# Reading a nanobody interface on a VOC domain protein

The target was a VOC domain-containing protein from the Terrabacteria group, possibly a single domain of it, and the binder was a nanobody (VHH) of 126 residues.

Target sequence: MALDVAMITVDCTDPDMLADWWANAVGGDVNAVAPGEFVMVTRQGAPALGFQRVPDPTPGKNKVHLDLHTPDKEAEVARLVGLGARETGRHSFGPDFDWVVLADPEGNAFCVAGG

Starting nanobody: EVQLVESGGGLVQPGGSLRLSCAASGFTFEGLDLIHWVRRAPGKGEELVARIFLWNGITYYADSVKGRFTISADISKNTAYLQMNSLRVEDTAVYYCAREDLTNPKSSSDSERYHWGQGTLVTVSS

Here is the predicted structure of the unmutated complex.
């Protein structure tokens, strides 16, 4: 395979805060490559998450949407809301497919499914 | 085997300039490598001077060197550099190049995550 996804980078206003938040949300090491400008969360077996300060992050719905899986969706949603995520919706497609849409502290949408 | 060799140190008067080189072998500059310059003055601990993230070129500088020192890398030569301008007596130290492999977790042994050069002495004296 010629290409691998090494890192998913999120443009943001506060990379220190957002990286810490995501490290608490999904686990990993926080690597403050350039504090206030670029911070990375790394985990074995998964692409790294990069958080890059930009002066004007894209407004509205993010164009790239992380989909997270967990064996206990309701417990994780409650935990993430307690960390500062905001639940923005719940959806289903048939009896076996349902997920919760959340926003991170900078408003990036992501989904939690499973259980 | 990963090997880093520093060069370019020496004796220089205050206000002068030096360019340090850090030549790498046993890996190529790519992926999630972070290259550091670290210094140790006599009787003192280690101080981070500068680092560069090779993936995207983002740099960081200690406040004590900001505006005077510039870190860079030339991937085709597998070499990192530290340009040191407006040198002061307090910049006197042994300067080490270090590679941090961010694909290894922080709980890994130091030999798996970090590789260090042997250092090059910079003496700033009139």
């Amino acid at each position: 395979m010629a290409l691998d996804v090494a890192m998913i980078t999120v443009d943001c206003t506060d990379p220190d805060m957002l990286a810490d938040w995501w490290a608490n949300a999904v686990g990993g090491d926080v690597n403050a490559v350039a504090p206030g400008e670029f911070v990375m969360v790394t985990r074995q077996g998964a692409p790294a998450l990069g958080f890059q300060r930009v002066p004007d992050p894209t407004p509205g719905k993010n164009k790239v949407h992380l989909d997270l899986h967990t064996p206990d969706k309701e417990a994780e949603v409650a935990r993430l809301v307690g960390l500062g995520a905001r639940e923005t919706g719940r959806h289903s497609f048939g009896p076996d497919f349902d997920w919760v849409v959340l926003a991170d502290p900078e408003g990036n949408a992501f989904c939690v499914a499973g259980g | 085997e990963v090997q880093l060799v520093e060069s370019g140190g020496g004796l220089v008067q205050p206000g002068g300039s030096l360019r340090l080189s850090c030549a790498a072998s046993g890996f190529t500059f790519e992926g999630l490598d972070l290259i550091h310059w670290v210094r140790r003055a006599p009787g003192k601990g280690e101080e981070l001077v500068a680092r560069i993230f090779l993936w995207n070129g983002i740099t960081y500088y200690a406040d004590s060197v900001k505006g005077r020192f510039t870190i860079s890398a030339d991937i085709s030569k597998n070499t990192a550099y530290l340009q040191m301008n407006s040198l002061r007596v307090e910049d006197t130290a042994v300067y080490y190049c270090a590679r941090e492999d961010l694909t290894n977790p922080k709980s890994s042994s130091d030999s798996e995550r970090y590789h260090w050069g042997q250092g090059t002495l910079v003496t700033v004296s009139s």

Residues were numbered sequentially along each chain, with no antibody numbering scheme. All structures and binding effects were computed with a model, and none was measured.

The site lay mostly on the target's strands. One stretch ran from the polar D29 and N31 through A32, V33, A34 and P35. Target M7, F38 and M40 offered hydrophobic surface, with T42 and the loop residues A6 and Q44 also within the nanobody's reach.

In the starting model, the nanobody's CDR2 covered much of the hydrophobic part with F53, W55, I58 and Y60, while its R51 hydrogen-bonded to the target backbone. L32 of CDR1 rested on target M40. CDR3 met the more polar part through L102, P105, K106 and R113. Each mutant was made from the running best, initially the starting nanobody, and compared with it.

## CDR3 beside target D29, N31 and Q44

L to Q at position 102, in CDR3, came out about level with the running best in the prediction. The leucine had rested against target N31 and M40. The glutamine kept the M40 contact and used its amide to hydrogen-bond to N31. Elsewhere, binder F53 reached target M7, and the backbone of binder T103 bonded to target Q44. The added contacts brought no clear benefit, perhaps because a polar group must give up bonds to water in order to make them. L102 was retained.

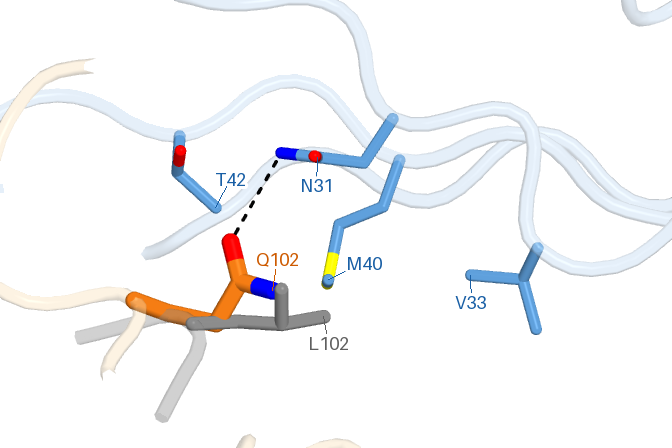
L to Q at position 102 with target N31, V33, M40 and T42, showing the old side chain in gray, the new one in orange and the target's residues in blue. Here and below, any dashes link polar atoms that lie close in one sampled model; the text counts only contacts that most of the models share.

N to V at position 104, also in CDR3, put the mutant ahead in the prediction. The asparagine had made no consistent contact with the target, and the valine only grazed target D29, so the contacts did little to explain the gain. A beta-branched side chain restricts the backbone and may have steadied the loop. This mutant became the running best, and V104 was carried forward.

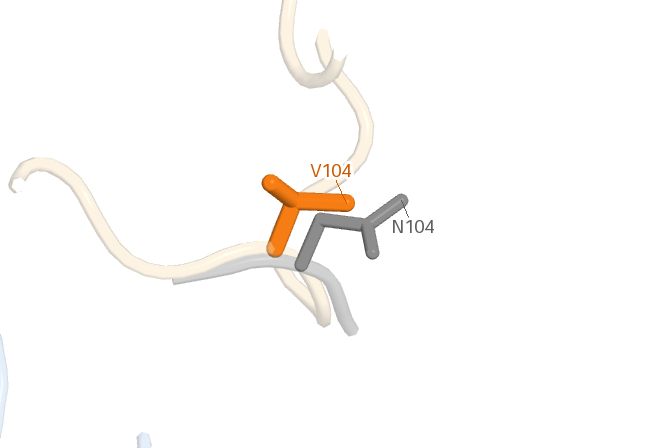
N to V at position 104, with no target residue near enough to be drawn.

With P to H at position 105, the design came out behind. The proline had lain against target Q44, whereas the histidine lay against target D29. The new partner apparently did not make up for losing the Q44 contact, the stiffness that a proline ring lends a loop, or both. P105 stayed.

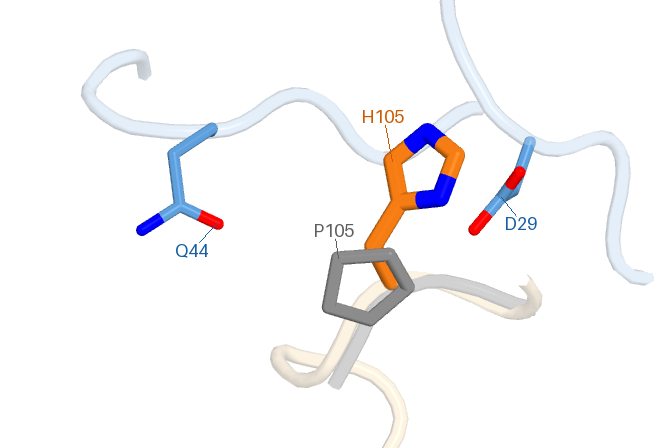
P to H at position 105, with target D29 and Q44.

## Around target V33 and M40

L to D at position 34, in CDR1, fell far behind in the prediction. The leucine had only brushed target V33, yet with aspartate there the model could not place the nanobody on the target with confidence, leaving no new contacts to read. A charge in hydrophobic surroundings is costly, and the leucine may also have supported the nanobody's own loops. A light target contact was evidently no guarantee that a position was free to vary.

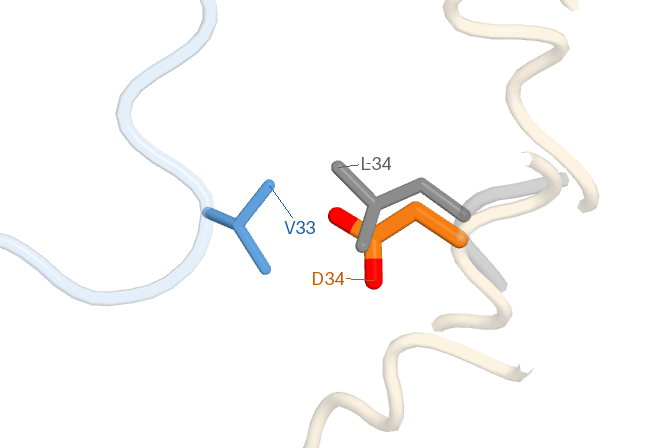
L to D at position 34, beside target V33.

The mutant with F to L at position 53, in CDR2, came out ahead. Phenylalanine and leucine both sat against target V33, F38 and M40, so the partners were unchanged and the patch stayed hydrophobic. The difference may have been one of shape, with a smaller, more flexible side chain settling among these residues more easily than a flat ring. L53 joined V104 in the running best.

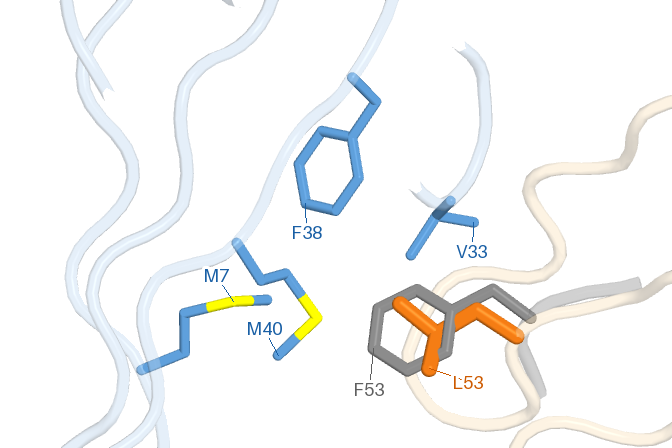
F to L at position 53, with target M7, V33, F38 and M40.

L to V at position 34 together with L to F at position 102 left the design far behind. In the running best, binder L34 made light contact with target V33, while binder L102 lay on target N31 and bonded through its backbone to target T42. The double mutant had no reliably modelled binding arrangement. Both mutations preserved hydrophobic character, which suggested a problem of size or shape, but their effects could not be separated. Neither was kept.

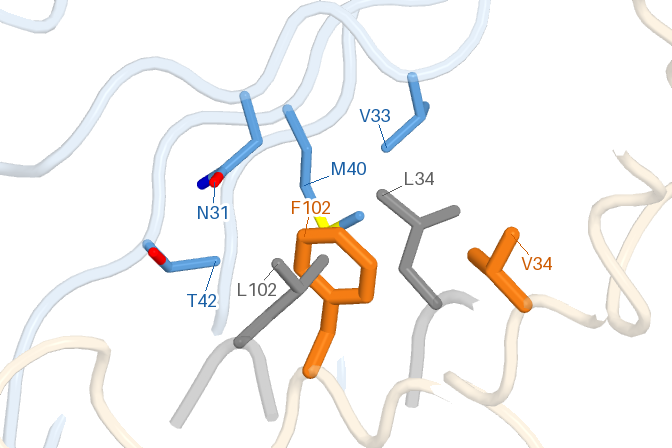
L to V at position 34 and L to F at position 102, with target N31, V33, M40 and T42.

A single mutation, L to Y at position 102, came out behind in the prediction. The tyrosine leaned on target M40 and T42, but the leucine's contact with N31 and its backbone hydrogen bond to T42 were gone. A bulky ring may have shifted this part of CDR3. That reading fitted the level result for the slimmer glutamine and was compatible with the phenylalanine double mutant. Leucine remained in place.

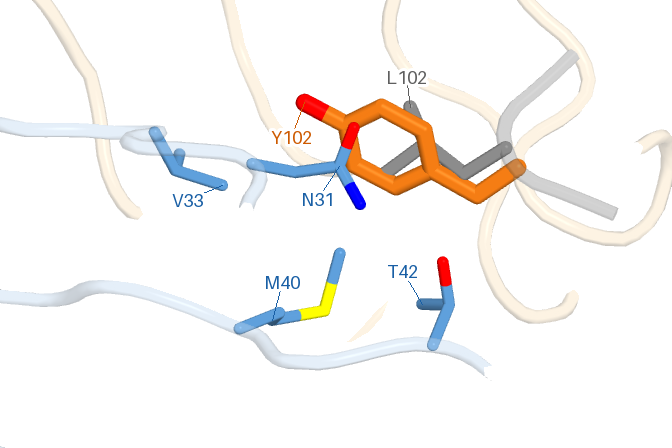
L to Y at position 102, with target N31, V33, M40 and T42.

## The target strand from D29 to P35 and the patch at M7

T to Y at position 59 in CDR2, paired with K to M at position 106 in CDR3, finished far behind the running best. Position 59 skimmed target A34 with either side chain. Binder K106 had lain along target D29, bonded to it through its own backbone, and also hydrogen-bonded to the backbone of target V30. Methionine preserved the D29 contacts but lost the V30 bond, and it removed a positive charge beside an acidic residue. That was a plausible cause, although the tyrosine could have contributed too.

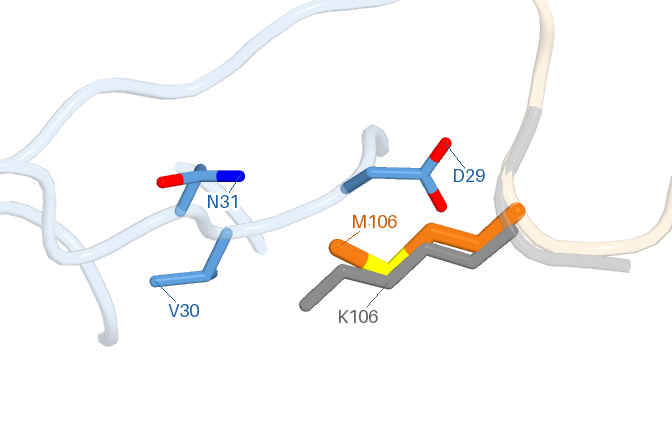
K to M at position 106, with target D29, V30 and N31.

The prediction was about even for N to V at position 56, in CDR2. The asparagine had been in marginal contact with target M7 and F38, and the valine held no lasting contact at all. Neighboring binder W55 also came away from target A6 and M7. The contacts did not explain why these losses cost so little, though they hinted that the tryptophan added little in this setting. The running best was unchanged.

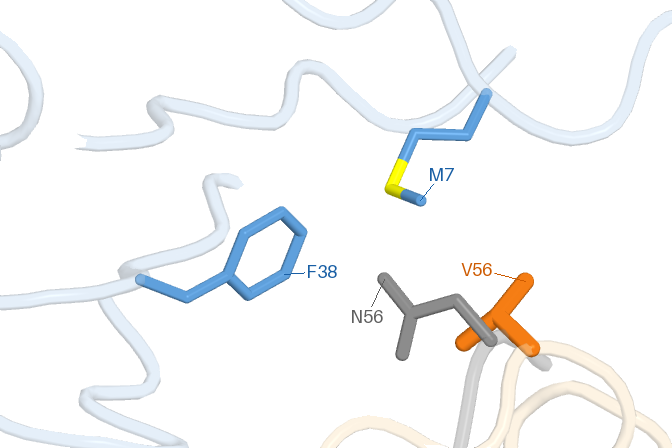
N to V at position 56, with target M7 and F38.

Combining L to V at position 32, in CDR1, with K to Y at position 106 put the mutant far behind. Binder L32 by now only grazed target M40, and the shorter valine lost even that. The tyrosine kept the hydrogen bonds to target D29 and V30 and lay against both residues. So large a drop was not evident from the contacts. The missing lysine charge was one candidate and a disturbed CDR1 another, and both mutations were set aside.

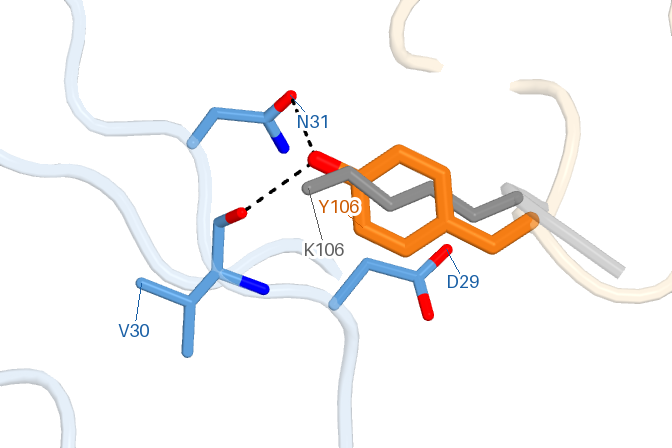
K to Y at position 106, with target D29, V30 and N31.

T to Y at position 59, this time with R to T at position 113 in CDR3, came out behind. Position 59 again stayed at the fringe of target A34. The arginine had hydrogen-bonded to target N31, while the much shorter threonine made no steady link to the target. Loss of that reach was the simplest explanation, but the tyrosine was never tested alone and could not be ruled out. T59 and R113 remained.

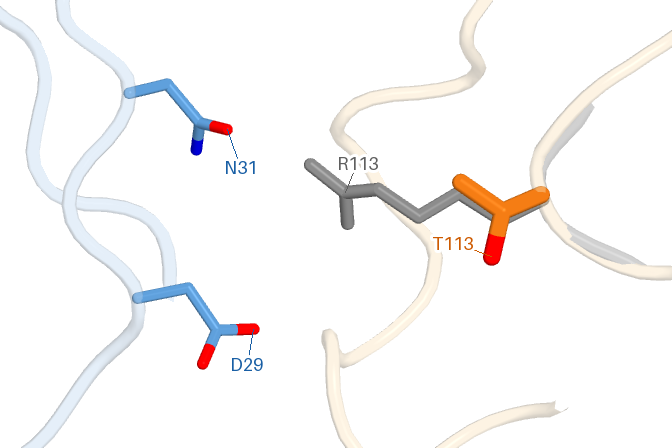
R to T at position 113, with target D29 and N31.

After R to M at position 51, in CDR2, the design trailed the running best in the prediction. The arginine had hydrogen-bonded to the backbone of target A32 and V33, residues that the methionine merely brushed. Exposed carbonyls on a strand are good partners for an arginine's guanidinium group. Methionine has much of the length but no side-chain donor, which probably accounted for the loss.

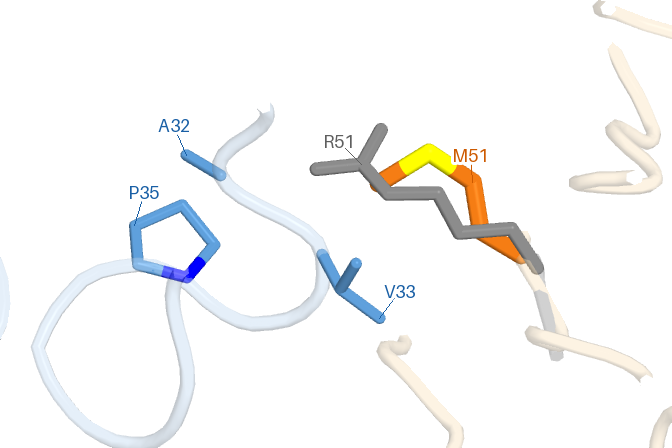
R to M at position 51, with target A32, V33 and P35.

## The CDR2 tip at target A6 and M7

W to L at position 55 and N to L at position 56, made together, came out ahead in the prediction. L55 covered target A6 and M7 as the tryptophan had. L56 settled against target M7 and F38, which the asparagine had scarcely reached. Leucine is nonpolar and extends further than valine, so it may have filled a space that the earlier V56 could not. Neither mutation was isolated, and the gain belonged to the pair. Both entered the running best alongside L53 and V104.

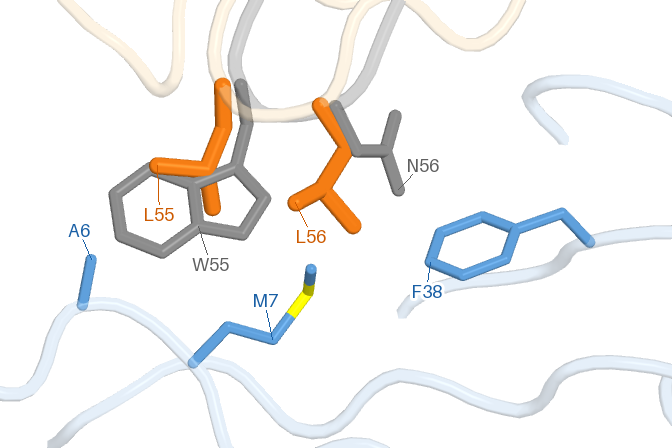
W to L at position 55 and N to L at position 56, with target A6, M7 and F38.

L to G at position 55 with P to A at position 105 fell behind this new running best. Glycine, lacking a side chain, gave up target A6 and M7. Alanine exchanged the proline's close contact with target Q44 for glancing ones with D29 and Q44, and the backbone bond from binder L102 to target T42 also disappeared. Each mutation removed nonpolar surface and could have loosened its loop, so either might have been responsible.

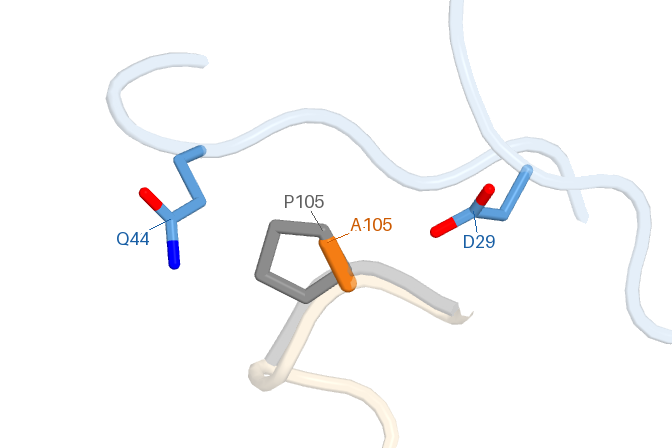
P to A at position 105, with target D29 and Q44.

## Across the CDR3 and CDR2 contacts

On its own, K to F at position 106 came out behind. The phenylalanine kept the backbone bond to target D29 and rested on D29 and V30, but the hydrogen bond to the V30 backbone was lost. The effects spread: binder R113 lost its salt bridge with target D29 and its bond to N31, and binder L34 came off target V33. Methionine, tyrosine and phenylalanine all lacked the lysine's charge, and every mutant carrying one had fallen behind. This suggested a preference for a positive residue near D29, though only this mutant tested the position alone.

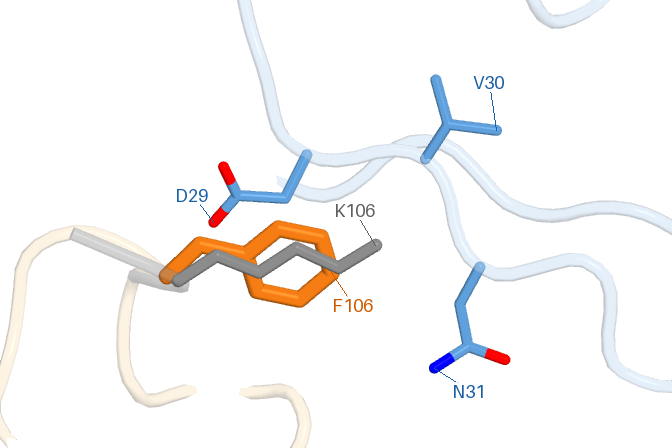
K to F at position 106, with target D29, V30 and N31.

R to M at position 51, repeated with L55 and L56 now present, again finished behind in the prediction. As before, hydrogen bonding to the backbone of target A32 and V33 gave way to faint contact. The revised CDR2 tip did not appear to make this polar anchor dispensable, and R51 was kept.

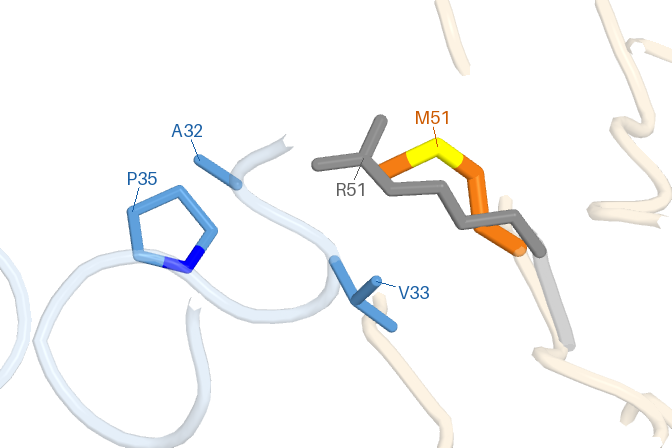
R to M at position 51, alongside target A32, V33 and P35.

The prediction placed L to P at position 55 behind the running best. The proline did not maintain the leucine's contacts with target A6 and M7. Binder L56 also lost target F38, and binder L102 lost its backbone bond to T42, although binder L32 gained contact with target M40. Proline's constrained backbone may have reshaped the CDR2 tip. As with glycine, there was no projecting side chain to cover A6 and M7, and the mutation was dropped.

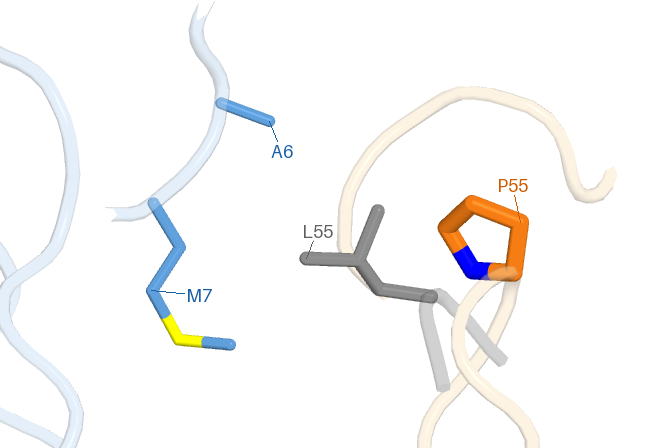
L to P at position 55, with target A6 and M7.

R to F at position 51, combined with E to K at position 100 in CDR3, came out far behind. Beforehand, binder R51 had bonded to the backbone of target A32 and V33, and binder E100 had lightly touched target N31. Afterward, the modelled complex was too uncertain for contacts to be assigned. Phenylalanine could not supply the arginine's hydrogen bonds, and the charge reversal may have unsettled CDR3, but the share of each was unknown.

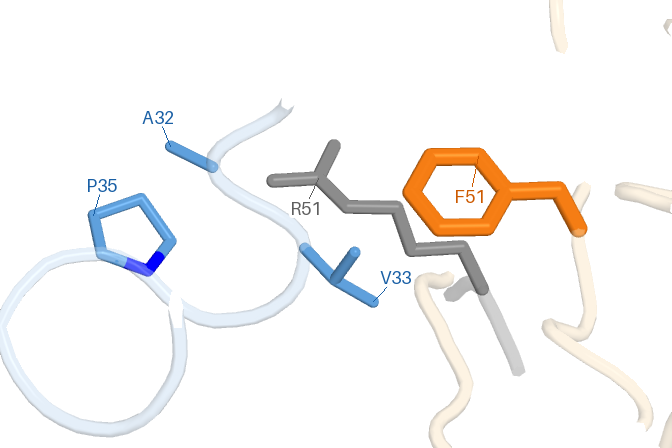
R to F at position 51, with target A32, V33 and P35.

## The whole interface

The best design overall carried F to L at position 53, W to L at position 55, N to L at position 56 and N to V at position 104. It came out far ahead of the starting nanobody in the prediction, and its interface was modelled with moderate confidence.

Final nanobody: EVQLVESGGGLVQPGGSLRLSCAASGFTFEGLDLIHWVRRAPGKGEELVARILLLLGITYYADSVKGRFTISADISKNTAYLQMNSLRVEDTAVYYCAREDLTVPKSSSDSERYHWGQGTLVTVSS

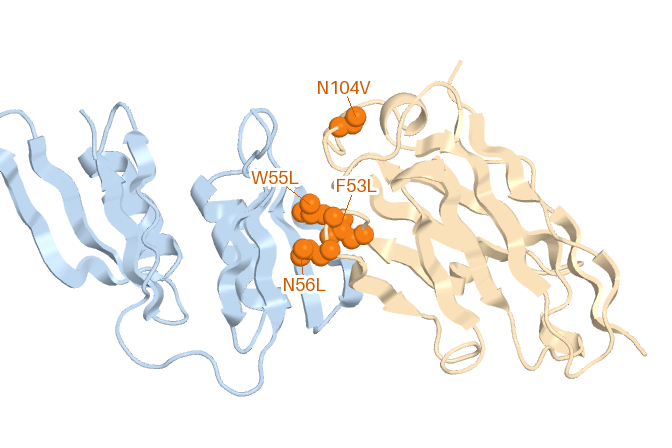
The whole final complex, with the target in pale blue, the binder in pale orange and the side chains that differ from the start as orange spheres.

On the hydrophobic side of this target, the predictions favored leucines in CDR2: L53 against target V33 and M40, L55 against A6 and M7, and L56 against M7 and F38. Binder L34 and I58 added cover at target V33, and binder Y60 lay on A34 and P35, although positions 58 and 60 were never varied.

Along the target strand, they favored long, positively charged hydrogen-bond donors: R51 for the backbone of target A32 and V33, K106 for D29 and the V30 backbone, and, on less direct evidence, R113 for D29 and N31. CDR3 also did best with valine at 104, proline at 105 against target Q44, and a nonaromatic residue at 102, where leucine and glutamine were about equal.

The predictions argued against uncharged replacements for those donors, aspartate at 34, an aromatic ring at 102, histidine at 105 and proline at 55. Valine at 32 or 34, glycine at 55, tyrosine at 59, lysine at 100 and alanine at 105 appeared only in double mutants that fell behind, so the case for avoiding each was less certain.